Target, a killer toxin Kp4 domain-containing protein from Aspergillaceae (possibly a single domain of it): MKSIAFLLLAVPLSLADNCRPNIQYCGYNLLKRGNYYAQINDALRDANQPTDETHVDQGLFWCTGGANGEITFISFCQSGCHDGGTGRSDWCN

Starting binder, a 115-residue nanobody (VHH), numbered sequentially rather than by an antibody scheme: QVQLQESGGGLVQAGGSLRLSCAVSGIIIGNVNLYWYRQAPGKQRELVAIIVSNGRTIYADSAKGRFTISRDNTKNTVYLQMDNLKPEDTAVYYCNAMRGPDDYWGQGTQVTVSS

A model of the two together, with the target as the first chain:
Amino acid sequence: MKSIAFLLLAVPLSLADNCRPNIQYCGYNLLKRGNYYAQINDALRDANQPTDETHVDQGLFWCTGGANGEITFISFCQSGCHDGGTGRSDWCN
Amino acid sequence: QVQLQESGGGLVQAGGSLRLSCAVSGIIIGNVNLYWYRQAPGKQRELVAIIVSNGRTIYADSAKGRFTISRDNTKNTVYLQMDNLKPEDTAVYYCNAMRGPDDYWGQGTQVTVSS
Repeated sequence: MKSIAFLLLAVPLSLADNCRPNIQYCGYNLLKRGNYYAQINDALRDANQPTDETHVDQGLFWCTGGANGEITFISFCQSGCHDGGTGRSDWCN
Repeated sequence: QVQLQESGGGLVQAGGSLRLSCAVSGIIIGNVNLYWYRQAPGKQRELVAIIVSNGRTIYADSAKGRFTISRDNTKNTVYLQMDNLKPEDTAVYYCNAMRGPDDYWGQGTQVTVSS
């Protein structure tokens, strides 16, 4: 039970989990940001899209926010999804 | 150069309807995703509806069942039909287009819903 110095810094983990509201994300950027695999699969299925690795990574998703950083599928980027950089939306090529 | 011009806002009683228009120039609306946002006083801007370039539509929970986004490609214009309006729908409504790194906004149109 070594406890101390630990955990007082646990705060960073909660910030890494949620997308920023009103930003569009490539699926691969959501996966880097947090535990989005299940949400991405749900969003793809809700939109009648394949859930293979390419559609997961190269899909474009809108961050609606909410308590769990909810997302909605926008489109699949057939020519790849471009990382727009920190604080900016991603887009389809 | 790209310009977006919203119109159709105004004062309406609760339960009423309004149709917002967004006239777009400088891009072909069938080639981009188009968005309606709104911002009430003292609140963050929030998404209302999206029409994807392929015609698919997406709605925020607050808009589902009451609002309809549509477009007329021959007029290069996007619409937001708002029915069964409520006082909480009072906001400035913005049209937005995103094309690659470019993010274009209109000036906004005020919608005020009285109780």

The site on the target comprised strand residues, including N22, Q24, W62 and T72 to S75, and a loop spanning R88 to W91. The starting nanobody met the strands through CDR1, CDR2 and its framework, and the loop through CDR3. All structures and binding outcomes here came from computation, not experiment. Each design was made from, and compared with, the best sequence so far, termed the parent sequence.

## Design 1

I58S, in CDR2, was disfavored by the calculation. Binder I58 had rested against target I74, and with serine the complex could not be modelled reliably. A small polar side chain probably could not replace this hydrophobic contact.

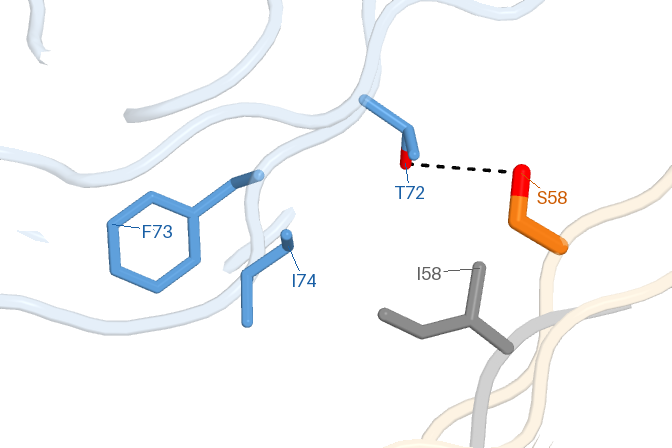
I58S near target T72, F73 and I74, with the old side chain gray, the new one orange and target residues blue. Only one of the repeated predictions is pictured each time, with dashes for its possible hydrogen bonds; the description keeps to bonds found in a majority of the models.

## Design 2

V52W+R56Y+P101W was predicted to be deleterious. In the parent sequence, V52 grazed target I74 and S75, R56 hydrogen-bonded to the backbone of target F73 and I74, and P101 lay against target W91. The variant had no dependable placement. Aromatic bulk or the loss of arginine's hydrogen-bond donors could have been responsible.

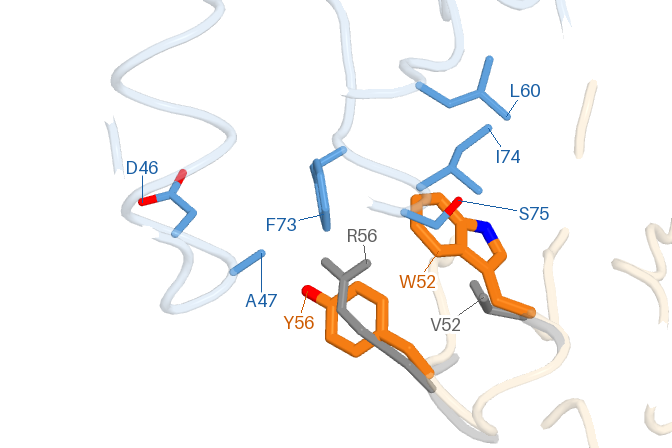
V52W and R56Y, laid onto the parent pose, near target F73, I74 and S75.

## Design 3

The predicted effect of N33W+V52Q+G100S was negative. Binder N33 and V52 had only brushed target I74, as G100 had target W91. Each edit enlarged a side chain at the interface margin, so crowding might explain why no convincing complex emerged.

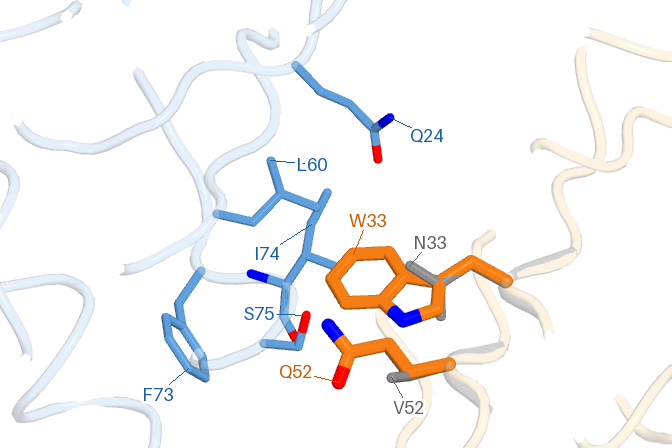
N33W and V52Q, superposed on the parent pose, near target Q24, I74 and S75.

## Design 4

V52I+M98L+P101S was less likely to bind, by the model, which left its position uncertain. In CDR3, M98 had contacted target S89, and P101 target W91. Serine would give up proline's rigidity and nonpolar ring, but its effect was not separable from the other edits.

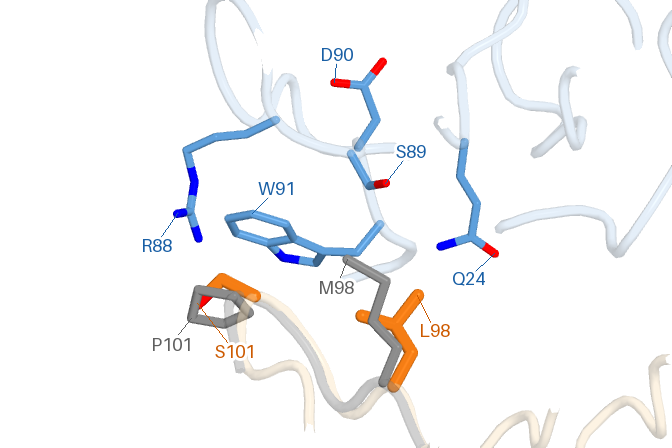
M98L and P101S, laid onto the parent pose, beside the target loop from R88 to W91.

## Design 5

The calculation disfavored I50A+R56K+M98L and gave no reliable arrangement. Alanine shortened binder I50, which had leaned on target W62. Lysine kept the charge of R56 but lacked the guanidinium group suited to bonding with the target backbone. Either change, or M98L beside target S89, could have contributed.

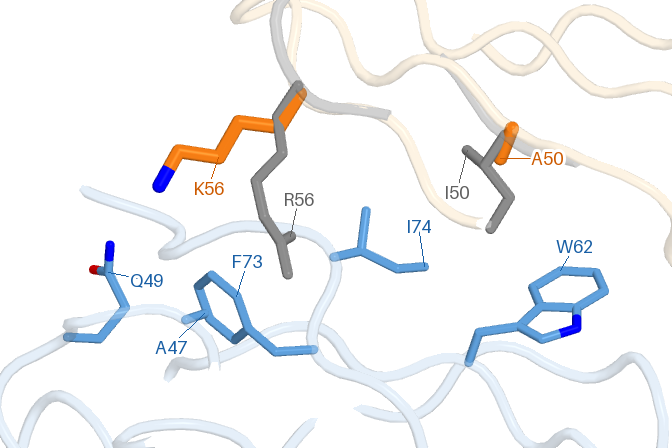
R56K and I50A, overlaid on the parent pose, near target W62, F73 and I74.

## Design 6

V52I+T57A+P101A had a negative predicted effect, and its docking was unresolved. Binder T57 had made no consistent target contact, and V52 only a marginal one. Losing the proline against target W91 was a plausible cause, although V52I was again present.

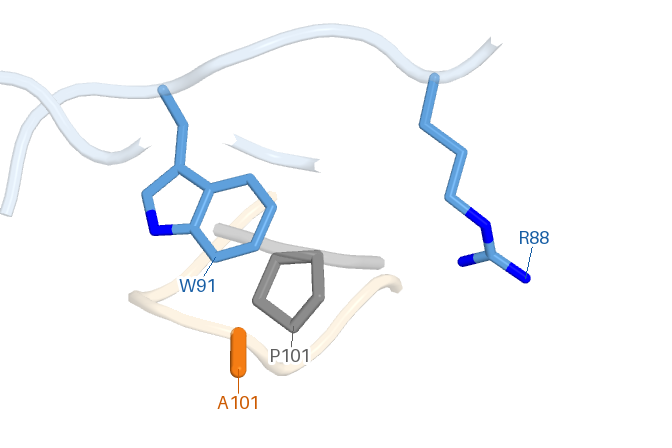
P101A near target R88 and W91.

## Design 7

I50G alone was predicted to be deleterious. It deleted the CDR2 side chain that had met the indole ring of target W62, and no trustworthy complex was obtained. Lost hydrophobic contact, perhaps with added backbone flexibility, was the likely reason.

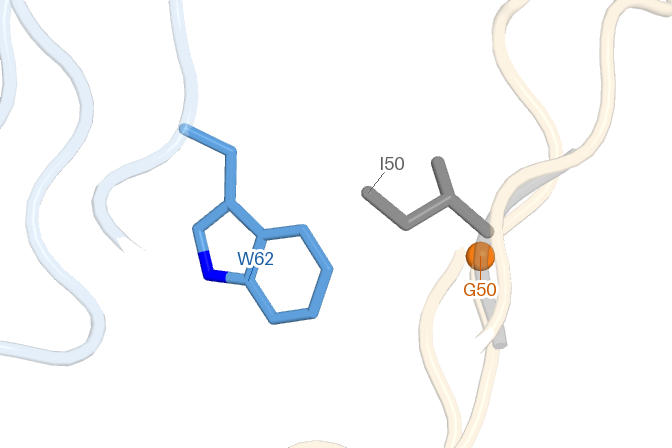
I50G beside target W62.

## Design 8

By the model, V52I+M98L was less likely to bind. Both edits were conservative, affecting a light contact with target I74 and S75 and the contact with target S89, yet the placement became uncertain. The contacts offered no explanation, but design 4 evidently had not needed P101S to fall behind.

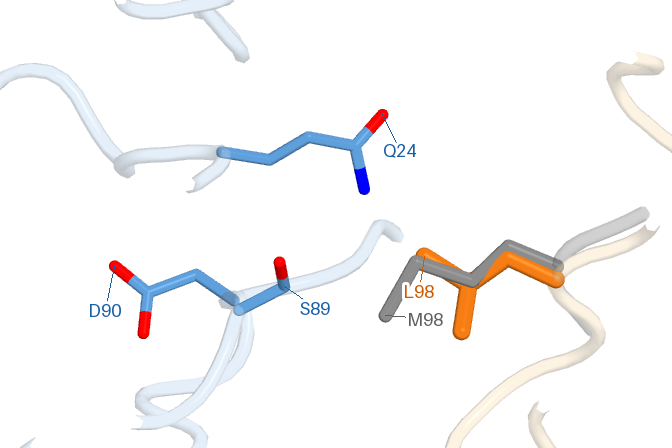
M98L near target Q24, S89 and D90.

## Design 9

I58V+G100S was disfavored by the calculation, with no well-defined complex. Valine would reach less far toward target I74, consistent with design 1. Serine might also have strained the CDR3 turn near target W91, so neither edit could be singled out.

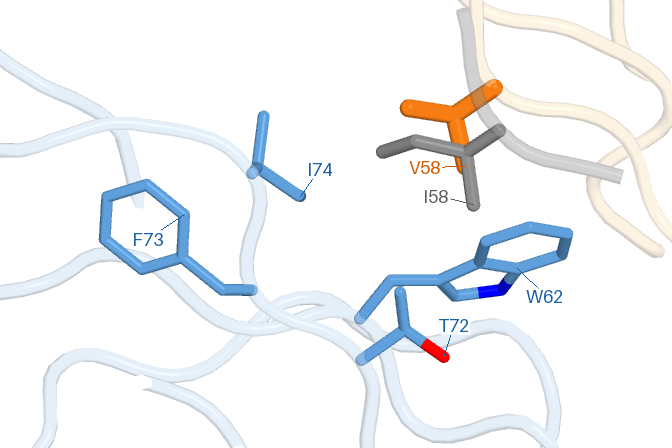
I58V near target W62, T72, F73 and I74.

## Design 10

R99G, in CDR3, was predicted to be beneficial and was carried forward into the parent sequence. Neither arginine nor glycine contacted the target consistently, so the contacts did not account for the gain. An indirect effect on the shape or charge of CDR3 was possible.

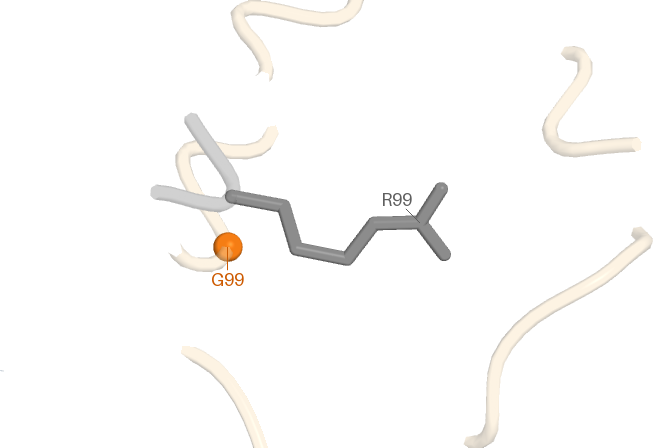
R99G, with no target residue close enough to be drawn.

## Design 11

L34M+Y35N, in CDR1, was strongly favored by the calculation, and both edits were retained. Binder position 34 stayed clear of the target. Y35 had both hydrogen-bonded to and pressed against target Q24, whereas N35 kept only the hydrogen bond. Elsewhere, binder D102 gained a salt bridge with target R88, and I58 lost a contact with target T72. The compact amide may have let the nanobody seat better, although a contribution from M34 could not be excluded.

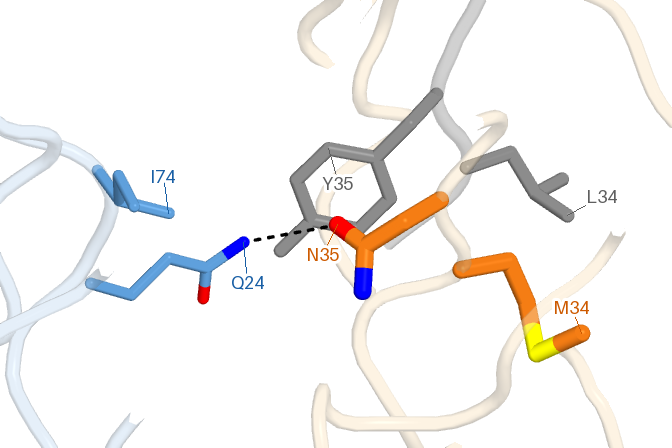
Y35N and L34M near target Q24 and I74.

## Design 12

The predicted effect of N33M+R56L+M98I was strongly negative. In the parent sequence, N33 hydrogen-bonded to target S75, R56 bonded to the backbone of target F73 and I74, and M98 lay on target W91. Nonpolar side chains at 33 and 56 could not sustain those bonds, which may explain why the variant could not be placed with confidence.

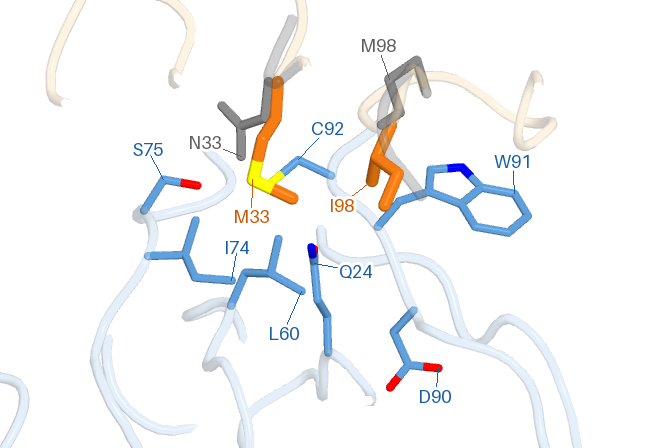
M98I and N33M, laid onto the parent pose, near target Q24, S75 and W91.

## Design 13

N35Y+R56L was much less likely to bind, by the model, and yielded no credible complex. It restored the bulky tyrosine opposite target Q24 and removed the arginine that bonded to the target backbone. Tyrosine had also hydrogen-bonded to target Q24 in the starting design, so any cost at position 35 probably concerned fit.

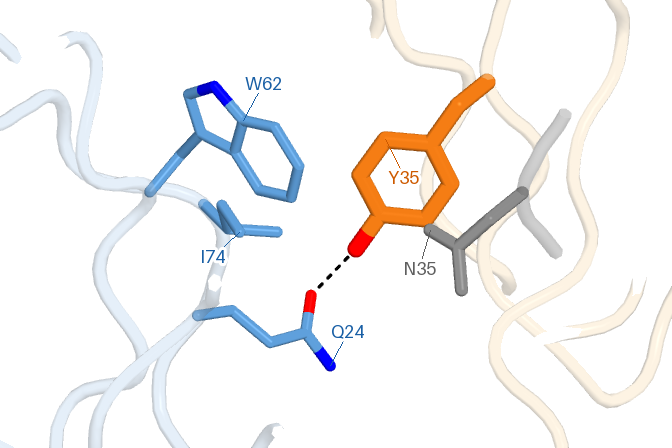
N35Y near target Q24, W62 and I74.

## Design 14

The calculation strongly disfavored N35A. Alanine lost the hydrogen bond to target Q24 and made no persistent contact. Binder Y37 and M98 gained contacts with target N22 and Q24, respectively, while A60 left target W62. Taken with the tyrosine variants, this suggested that position 35 needed a side chain both compact and able to hydrogen-bond.

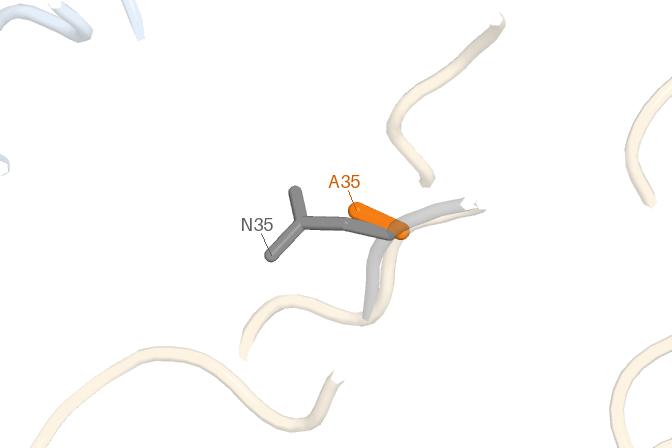
N35A, with the old binder laid onto the new pose and no target residue near enough to be drawn.

## Design 15

R56L alone was predicted to be strongly deleterious. Leucine gave up the hydrogen bonds to the backbone of target F73 and I74 and met target W62 instead, as the nanobody shifted. Binder N33 replaced N35 as the partner of target Q24, L47 lost its backbone hydrogen bond to target N22, and I50 left target I74. Arginine therefore appeared to hold the binder in register, and its loss could have sufficed to explain designs 12 and 13.

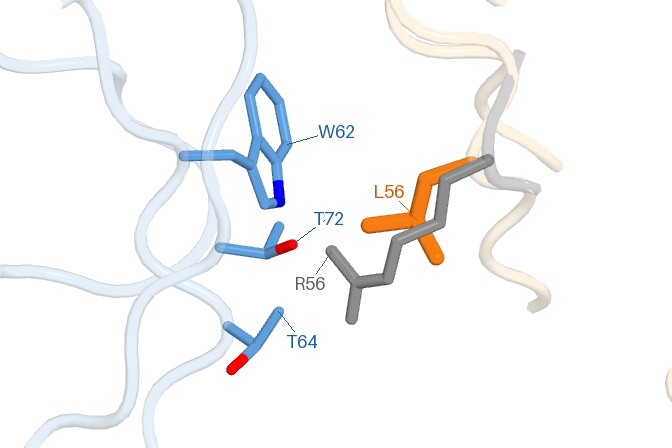
R56L, with the old binder laid onto the new pose, near target W62, T64 and T72.

## Design 16

I50L had a strongly negative predicted effect. Isoleucine had touched both target W62 and I74, but leucine reached only I74. Binder N35 also lost its hydrogen bond to target Q24, which M98 now contacted. Since the two side chains are isomers, shape seemed to matter here as well as hydrophobicity.

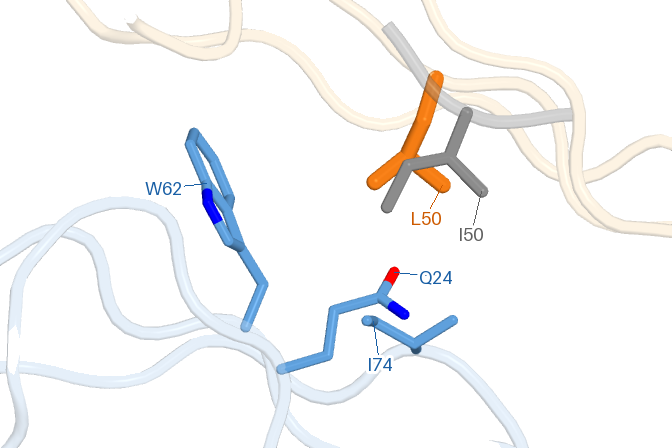
I50L among target Q24, W62 and I74.

## Design 17

M98L+G99A+D102T was favored by the calculation and became the parent sequence. Binder M98 had rested on target W91, whereas L98 also reached target Q24 and S89. A99, like glycine, only skimmed the target. T102 hydrogen-bonded to target R88, and binder D103 took over the salt bridge from D102, while P101 lost contact with target W91. Broader packing and the added polar contact may have helped, but no edit was isolated. M98L had also appeared in disfavored designs 4, 5 and 8, so any benefit may have depended on its context.

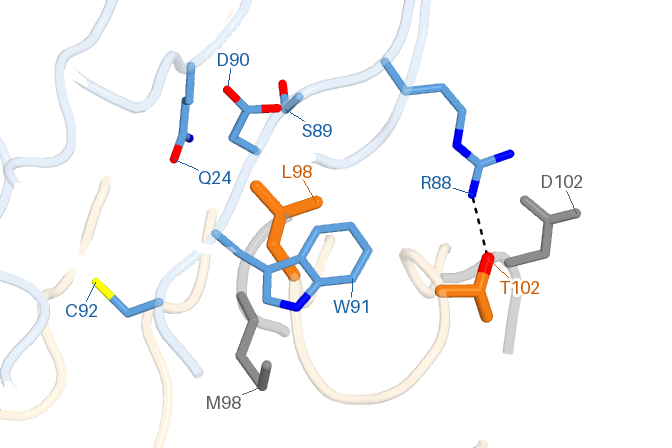
M98L and D102T near target Q24, R88, S89 and W91.

## Design 18

L98K+A99R was far less likely to bind, by the model, and had no reliable docking geometry. Lysine put a charge where leucine had nestled against target Q24, S89 and W91, and arginine restored the residue removed in design 10. Burial of a charge, or repulsion from target R88, might have been responsible.

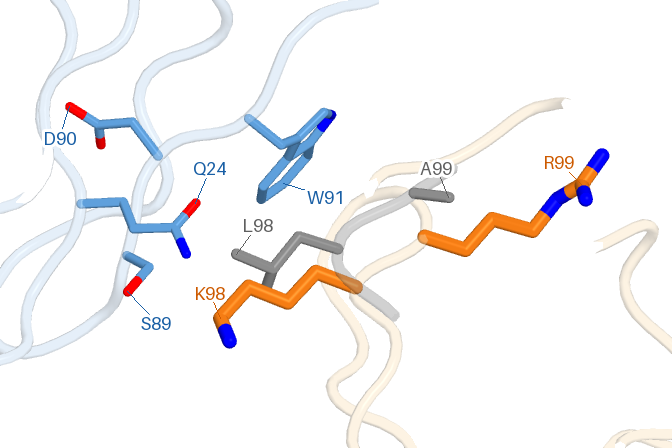
L98K and A99R, laid onto the parent pose, near target Q24, S89, D90 and W91.

## Final design and target preferences

Design 17 was the best overall, differing from the start by L34M+Y35N+M98L+R99A+D102T. Its interface was modelled with confidence, and it was predicted to be much more likely to bind than the starting nanobody.

Final sequence: QVQLQESGGGLVQAGGSLRLSCAVSGIIIGNVNMNWYRQAPGKQRELVAIIVSNGRTIYADSAKGRFTISRDNTKNTVYLQMDNLKPEDTAVYYCNALAGPTDYWGQGTQVTVSS

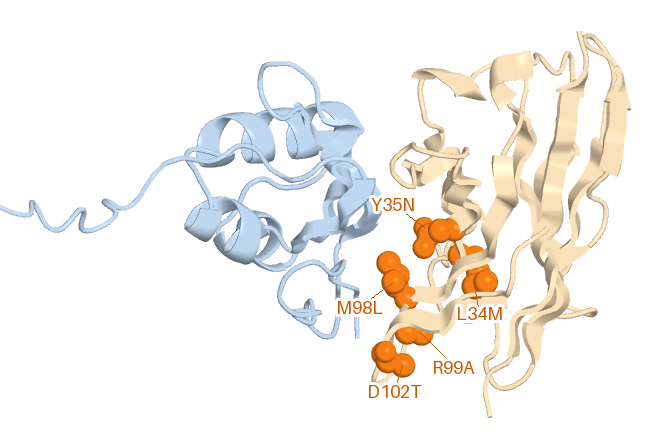
The final complex, with the target pale blue, the binder pale orange and side chains differing from the start as orange spheres.

On the target strands, the predictions favored a hydrophobic core bordered by hydrogen bonds. Isoleucines at binder positions 50 and 58 covered target W62 and I74, with framework L47 and A60 also against W62. Around them, binder R56 bonded to the backbone of target F73 and I74, the compact N35 to target Q24, and N33 to target S75. Binder Y37 and L47, never edited, hydrogen-bonded to target N22.

At the target loop, the favored CDR3 placed nonpolar L98 against target Q24, S89 and W91, kept position 99 small, and bonded to target W91 through the G100 backbone. Polar T102 and acidic D103 engaged target R88.

The predictions argued most directly against shrinking or reshaping binder I50, serine at 58, leucine at 56 and alanine at 35. Positive charge at 98 and 99 and replacements of N33, V52, G100 or P101 also warranted caution, although that evidence came mostly from combined edits.